# Shaping a minibinder for antibiotic biosynthesis monooxygenase

The target is antibiotic biosynthesis monooxygenase: MYAFTQDVPIDAAFYQRIIDGLGDDVPDGLISHLAFELPDGGLRYVDVWESEAHWDRFSEERLHPVVHPLLAELLGAAPPEPPRTELSAVDHWGATGRTRPVRAAGS

The starting minibinder is: SPSPETERETRRFVRAARRELERAARRGEPVRVVFAVIRRRARREGLDVDTVLWLLLLELAKIKAELAQ

Co-folded model of the target and the binder:
């Protein structure tokens, strides 16, 4: 499992434009994606992926091609994405079942 | 990490630039034009342009939430 949080300086309306650009297909290797509004503005993502390689592939092949043009249109540039805070997954439960983390080598 | 002086300078710049964004948003003017002006100004003042843009994008999200109320 590869899990992280990421605070992004966008509102829900801009987030919806990103989601519209990504389309309906659930990304390969996505286990969970949650997006929350922060009290002081912006969003917090909480993501769980089968592996970092699945996230890296999605990010490069699907996410950045959608997000970078949107940021360039608004800002005149696409700044580097906000940092992710990696989390050590202990457990994950969902309405359709439980997904247990694969123990990382060397942990 | 930038010095405390650089961080204060960046925040002061962002506070002033937020007022320009807010005026444009209230008037329904294209905020993209305001970002272009602010980006050039930040570069001239030797600020970290990427950091300024991130902070101002967050301020824009706050402005839009305020206007929707």
């Amino acid at each position: 499992m590869y899990a992280f949080t990421q605070d992004v300086p966008i509102d829900a309306a801009f987030y919806q434009r990103i989601i519209d650009g990504l389309g309906d297909d659930v990304p390969d290797g996505l286990i969970s994606h949650l997006a929350f509004e922060l009290p002081d503005g912006g969003l917090r993502y909480v993501d769980v992926w089968e592996s970092e390689a699945h996230w890296d592939r999605f990010s490069e092949e699907r996410l950045h091609p959608v997000v970078h043009p949107l940021l360039a249109e608004l800002l005149g540039a696409a700044p580097p994405e906000p940092p992710r805070t990696e989390l050590s997954a202990v457990d994950h439960w969902g309405a359709t079942g439980r997904t247990r983390p694969v123990r990382a080598a060397g942990s | 990490s930038p010095s405390p002086e650089t961080e204060r300078e960046t925040r002061r710049f962002v506070r002033a630039a937020r007022r320009e964004l807010e005026r444009a948003a209230r008037r329904g003017e294209p905020v993209r034009v305001v970002f272009a002006v602010i980006r050039r100004r930040a570069r001239r003042e030797g600020l970290d342009v990427d950091t300024v843009l991130w902070l101002l994008l967050l301020e824009l999200a706050k402005i839009k939430a305020e206007l929707a109320q």

All structures and shifts in binding described here come from computation, not experiment.

## The binder's second and third helices

What happens when the binder takes F35M and R39H in helix 2, along with L58Q in helix 3?

Binding is predicted to diminish sharply, so the starting design remains the baseline, the best design so far, on which each round builds. In it, binder Phe35 rests against target Leu74 and Leu75, Arg39 hydrogen-bonds to the Leu75 backbone and touches Gly76, and Leu58 lies against Pro9 and Gly41. The variant cannot be placed reliably on the target, and no single replacement can be blamed.

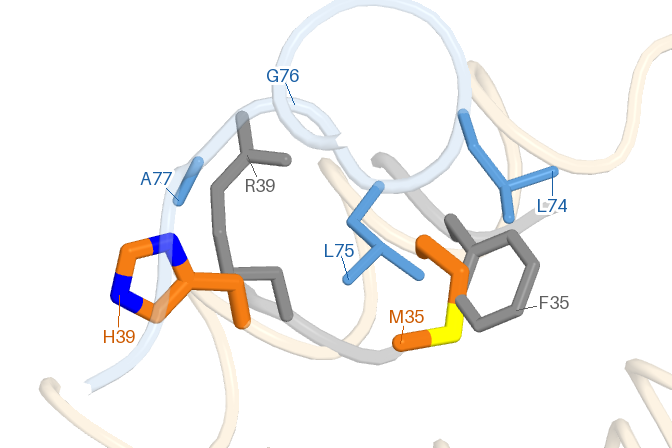
F35M and R39H are shown near target Leu74, Leu75 and Gly76, with old side chains gray, new ones orange and target residues blue. Each close-up shows one of several predicted models, with close polar atoms joined by dashes; a bond that most other predictions lack is treated as absent in the text.

How does the binder fare with F35W in helix 2 and A61H in helix 3?

It is predicted to bind far more weakly, and both replacements are dropped. Binder Phe35 meets target Leu74 and Leu75, while the small Ala61 sits against target Asp11. Larger rings may crowd these spots, but the variant yields no dependable pose to confirm it.

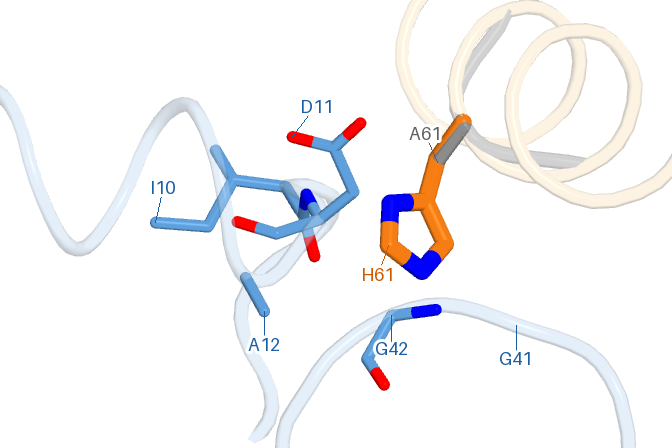
A61H is shown near target Ile10, Asp11 and Ala12, with the variant laid onto the earlier design's pose.

What follows from V31T in helix 2 combined with L56G in helix 3?

The modelled interaction gets stronger, and both replacements enter the baseline. Binder Val31 only grazes target Leu74. Threonine is similar in size but carries a hydroxyl, and Thr31 both rests on Leu74 and hydrogen-bonds to its backbone. Binder position 56 has no lasting target contact before or after.

Elsewhere, binder Arg32 gains a backbone-to-backbone hydrogen bond with target Leu74, and binder Trp54 reaches Leu71. In exchange, binder Phe35 loses touch with Leu74, Arg39 with Gly76, and Leu57 with Pro9. The new bonds plausibly explain the gain, since backbone groups near the end of a helix often lack partners, but neither replacement is tested alone.

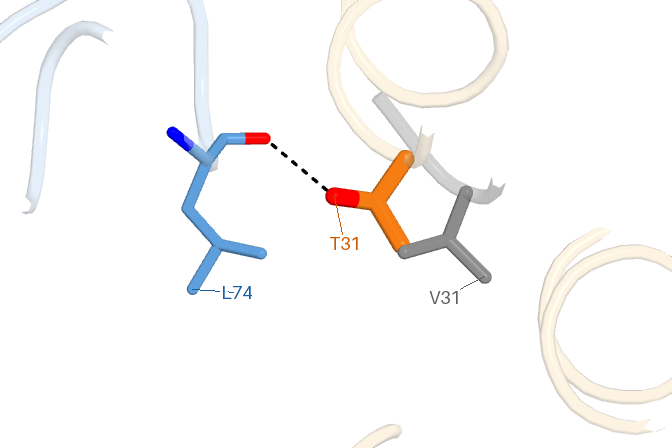
V31T is shown beside target Leu74.

Does it help or hurt to put L58G, K64R and L67V into helix 3?

The combination is expected to hurt binding and is set aside. Glycine removes the side chain with which binder Leu58 touches target Pro9 and Gly41, whereas binder Lys64 and Leu67 have no persistent contacts to lose. Glycine and valine also favor helices less than leucine does, but without a trustworthy pose the cause stays open.

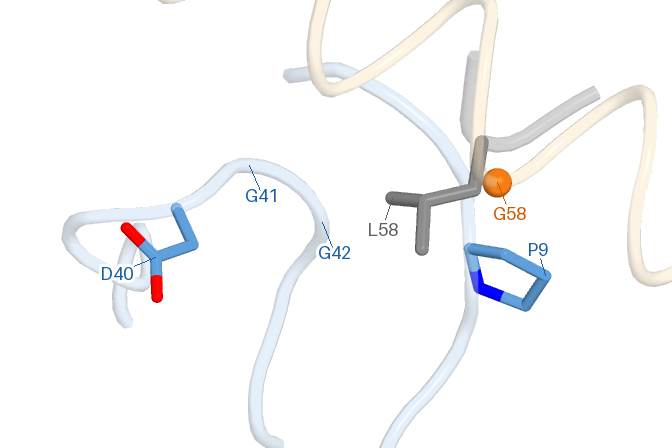
L58G is shown near target Pro9, Asp40 and Gly41.

What does the charge reversal R41E do in helix 2?

It is predicted to impair binding, so the binder keeps Arg41. Neither arginine nor glutamate here contacts the target consistently, and the contacts do not explain the result. Longer-range repulsion from this acidic target is one possibility.

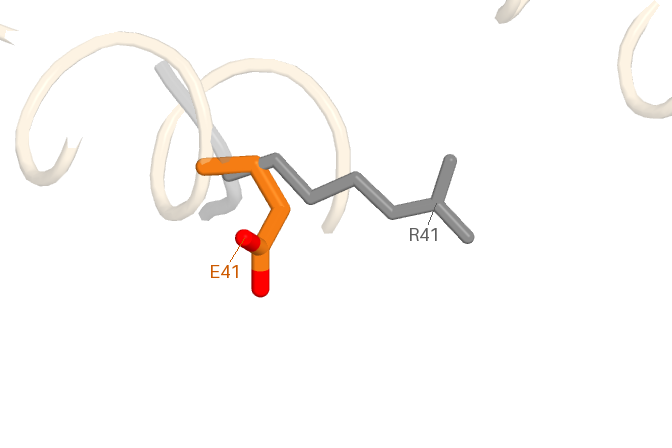
R41E is shown with no target residue close enough to draw.

## Binder side chains facing the target's helix and loops

How do R39L in helix 2 and L58E in helix 3 affect the complex?

The modelled interaction gets much weaker, and the baseline stands. Leucine cannot supply a side-chain hydrogen bond like the one from binder Arg39 to the backbone of target Leu75. Glutamate puts a charge where binder Leu58 meets target Pro9 and Gly41, near the acidic Asp40. Either could contribute to the variant's lack of a convincing pose.

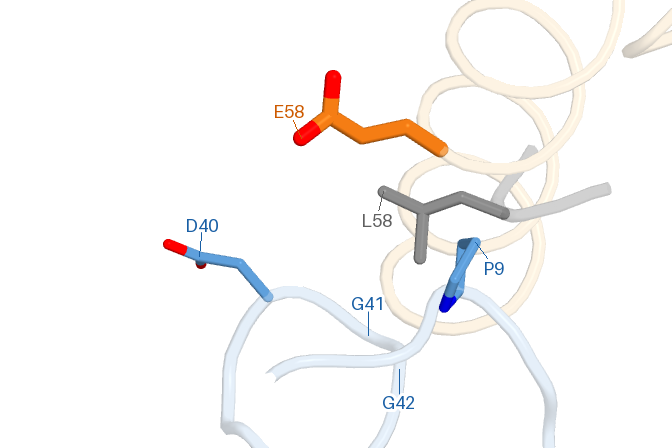
L58E is shown near target Pro9, Asp40 and Gly41.

What about L58H alone in helix 3?

This replacement is predicted to diminish binding and is not kept. The contacts of binder Leu58 with target Pro9 and Gly41 give way to an uncertain placement. Because nothing else changes, the result suggests that a rigid, polar ring suits this spot less well than leucine does.

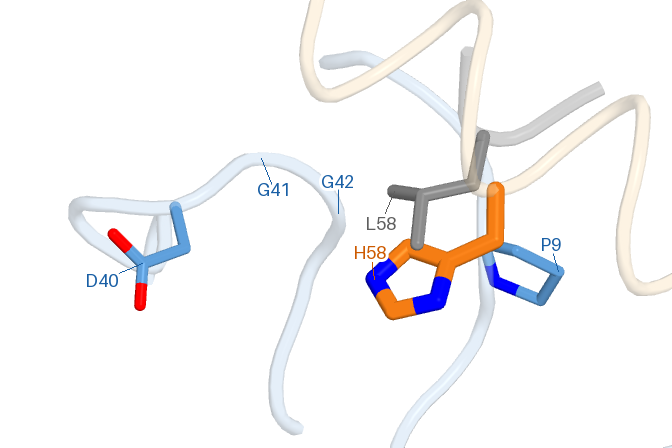
L58H is shown near target Pro9, Asp40 and Gly41.

What comes of shrinking helix 2 side chains with F35L and R39A?

A large loss of binding is predicted, and the pair is discarded. In the baseline, both binder residues engage target Leu75, Phe35 through nonpolar contact and Arg39 through a hydrogen bond to its backbone. Leucine offers less surface, and alanine's side chain cannot hydrogen-bond. The hold on Leu75 probably suffers, though no reliable pose emerges.

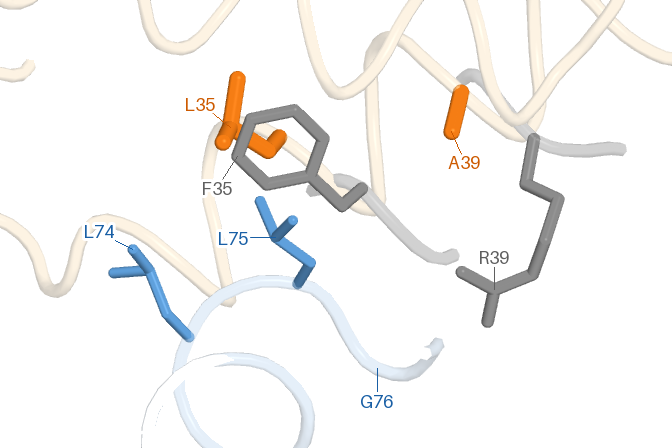
F35L and R39A are shown near target Leu74, Leu75 and Gly76.

How does the binder respond to L53Y in helix 3?

It is predicted to bind much more weakly, so Leu53 stays. This binder leucine lies against target Pro79. Tyrosine is longer, stiffer and polar at its tip, and may not fit the space, although the variant's placement is too uncertain to show a clash.

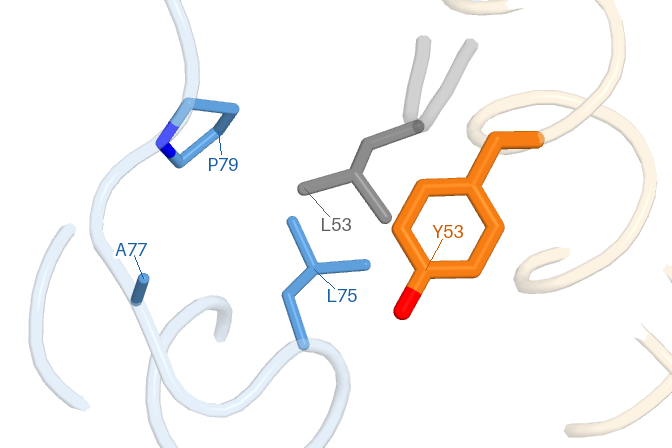
L53Y is shown near target Leu75, Ala77 and Pro79.

What is the effect of F35V in helix 2 with L53H and L58E in helix 3?

Together they are predicted to impair binding severely, and none is retained. Binder Phe35, Leu53 and Leu58 present nonpolar surfaces to target Leu75, Pro79 and Pro9, respectively. Making them smaller, polar or charged probably erodes packing across the site, and the variant has no well-defined pose.

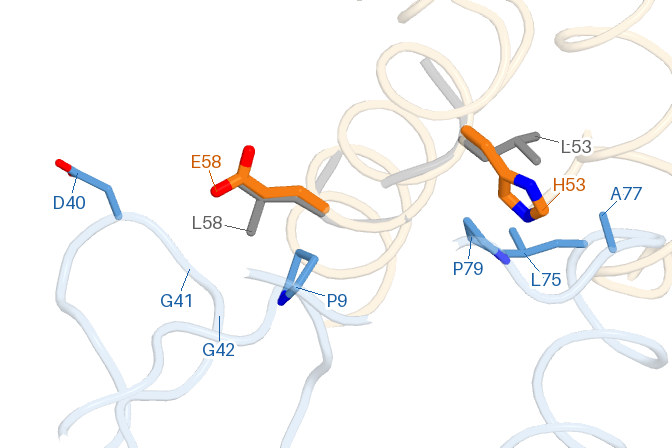
L58E and L53H are shown near target Pro9, Asp40, Leu75 and Pro79, with the variant laid onto the earlier design's pose.

## Helix 3 at the target surface, and helix 1 away from it

What happens with R19P in helix 1 plus L58G and A61L in helix 3?

The set is predicted to boost binding greatly, and all of it joins the baseline. Where binder Leu58 leaned on target Pro9 and Gly41, Gly58 makes a backbone-to-backbone hydrogen bond with Pro9. Binder Leu61 trades alanine's contact with target Asp11 for the hydrophobic Ile10 and Phe14, and binder Trp54 now also touches Val8. Binder position 19 has no sustained contact as either arginine or proline.

Glycine may let the helix approach closely while the longer Leu61 anchors it. L58G also appeared in the unfavorable round with K64R and L67V, so its value seems to depend on its companions. No replacement here earns the credit alone.

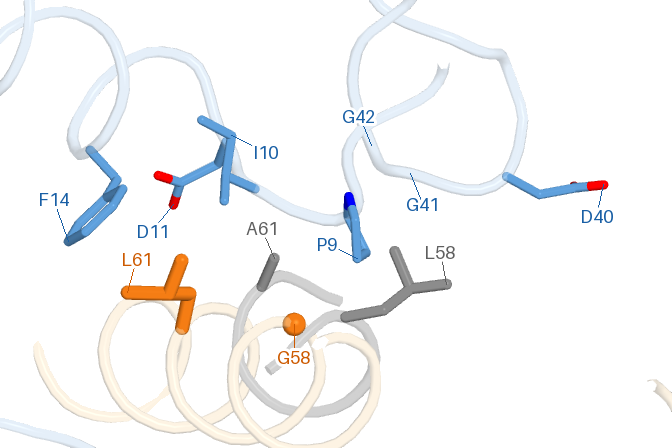
A61L and L58G are shown near target Pro9, Ile10, Asp11 and Phe14.

Where do L53V and L61S, both in helix 3, leave the design?

They are expected to hurt binding badly, and the baseline is unchanged. Binder Ser61 hydrogen-bonds to the backbone of target Pro9 but gives up leucine's contacts with Ile10 and Phe14. Binder Val53 touches target Leu75 instead of Pro79. Meanwhile, binder Thr31 swaps its hydrogen bond to Leu74 for simple packing, and Trp54 loses Val8. The new polar bond apparently cannot repay these losses.

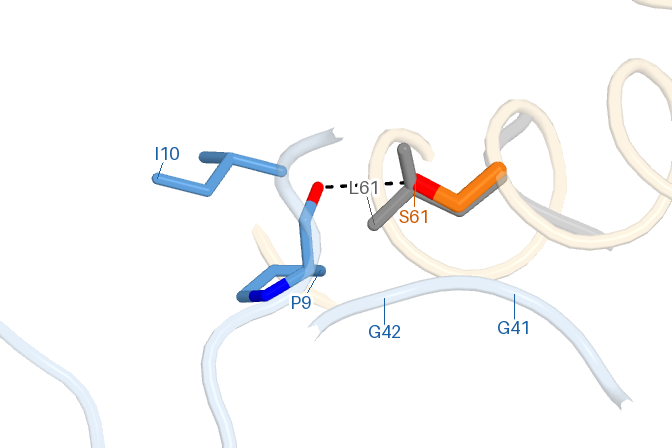
L61S is shown near target Pro9, Ile10 and Gly41, with the old binder laid onto the new pose.

What does R15Q do in helix 1?

The binder is predicted to bind more tightly, and Gln15 is carried forward. Neither side chain keeps up a contact with the target, so the contacts offer no explanation. An indirect effect on the binder's fold or charge distribution is conceivable.

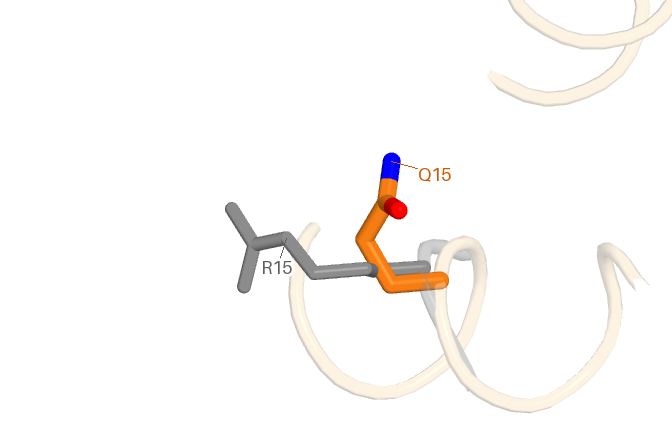
R15Q is shown with no target residue near enough to draw.

## The target's proline-rich loop and adjoining helix

How does W54V in helix 3 change the interaction?

The modelled interaction gets far weaker, so tryptophan is retained. Binder Trp54 spans target Val8, Pro9, Leu71 and the loop from Pro79 to Pro82, and hydrogen-bonds to the Pro80 backbone. Val54 reaches only Pro9 and Pro79. Tryptophan's broad ring suits proline surfaces and its NH can donate a hydrogen bond, so losing both features likely explains the drop.

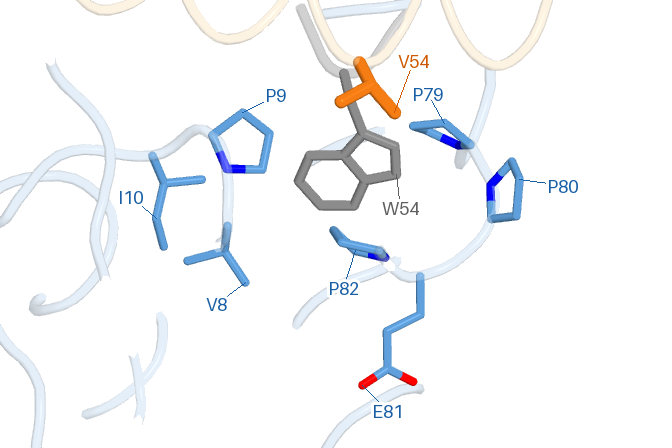
W54V is shown among target Val8, Pro9 and Pro79 through Pro82.

What results from T31W in helix 2 together with L55N in helix 3?

The pair is predicted to diminish binding steeply and is left behind. Binder Trp31 rests on target Leu74 but lacks threonine's hydrogen bond to its backbone, while binder position 55 only brushes Pro9 either way. Binder Leu57 gains contact with target Phe14 and Lys62 bonds to the Asp40 backbone, but Trp54 no longer packs against Pro80. The loss could reflect the missing bond at position 31, asparagine unsettling helix 3, or both.

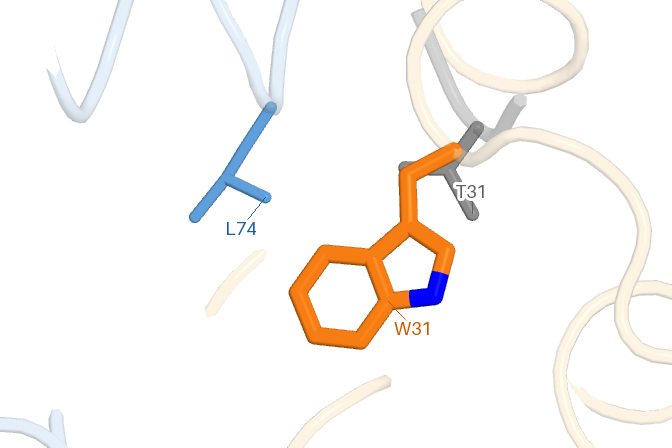
T31W is shown beside target Leu74.

How does the binder do with D50W and W54F in helix 3?

Much weaker binding is predicted, and neither replacement is adopted. Binder Asp50 lies against target Pro79 and Pro80, where tryptophan may be too bulky. Phenylalanine keeps binder position 54 aromatic but is smaller and has no ring NH to offer the Pro80 backbone. The variant finds no credible pose, and the effects cannot be separated.

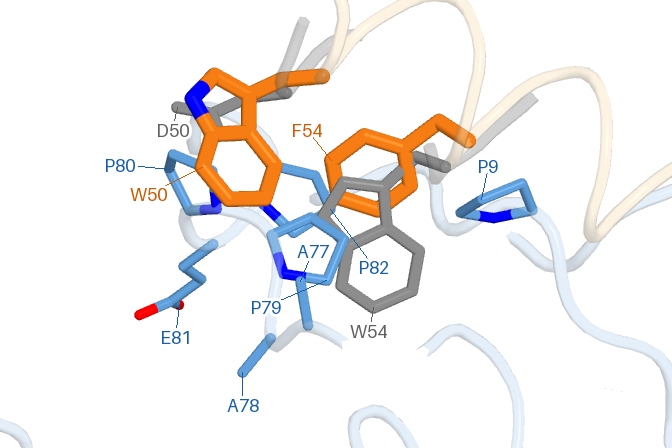
W54F and D50W are shown near target Pro9 and Pro79 through Pro82.

## The interface as a whole

The best design carries R15Q, R19P, V31T, L56G, L58G and A61L. It is predicted to bind far more tightly than the starting design, and its interface is modelled with confidence.

Its sequence is: SPSPETERETRRFVQAARPELERAARRGEPTRVVFAVIRRRARREGLDVDTVLWLGLGELLKIKAELAQ

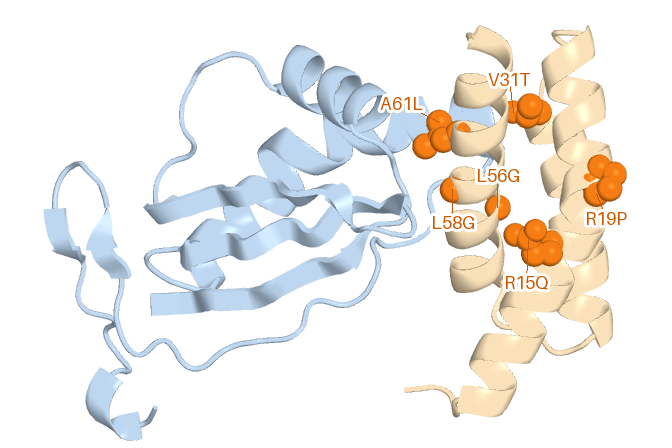
The whole final complex is shown with the target pale blue, the binder pale orange and side chains that differ from the start as orange spheres.

The predictions favor a binder that combines nonpolar packing with hydrogen bonds to the target's backbone. In helix 3, they favor Trp54 bridging target Pro9 and the proline-rich loop, with Asp50 and Leu53 against Pro79. They also favor Gly58 at the Pro9 backbone when accompanied by a hydrophobic Leu61 reaching Ile10 and Phe14. Around target Leu74 and Leu75, the preferred arrangement has hydrogen bonds from binder Thr31, Arg39 and the Arg32 backbone, with Phe35 and Leu57 covering Leu75.

Single replacements argue against valine at binder position 54, tyrosine at 53, histidine at 58 and glutamate at 41. Less directly, combined replacements suggest avoiding polar residues at 61, an acid at 58, a bulky ring at 31 or 50, and the loss of Phe35 or Arg39. Added hydrogen bonds seem to improve predicted binding only when the main packing and existing bonds survive alongside them.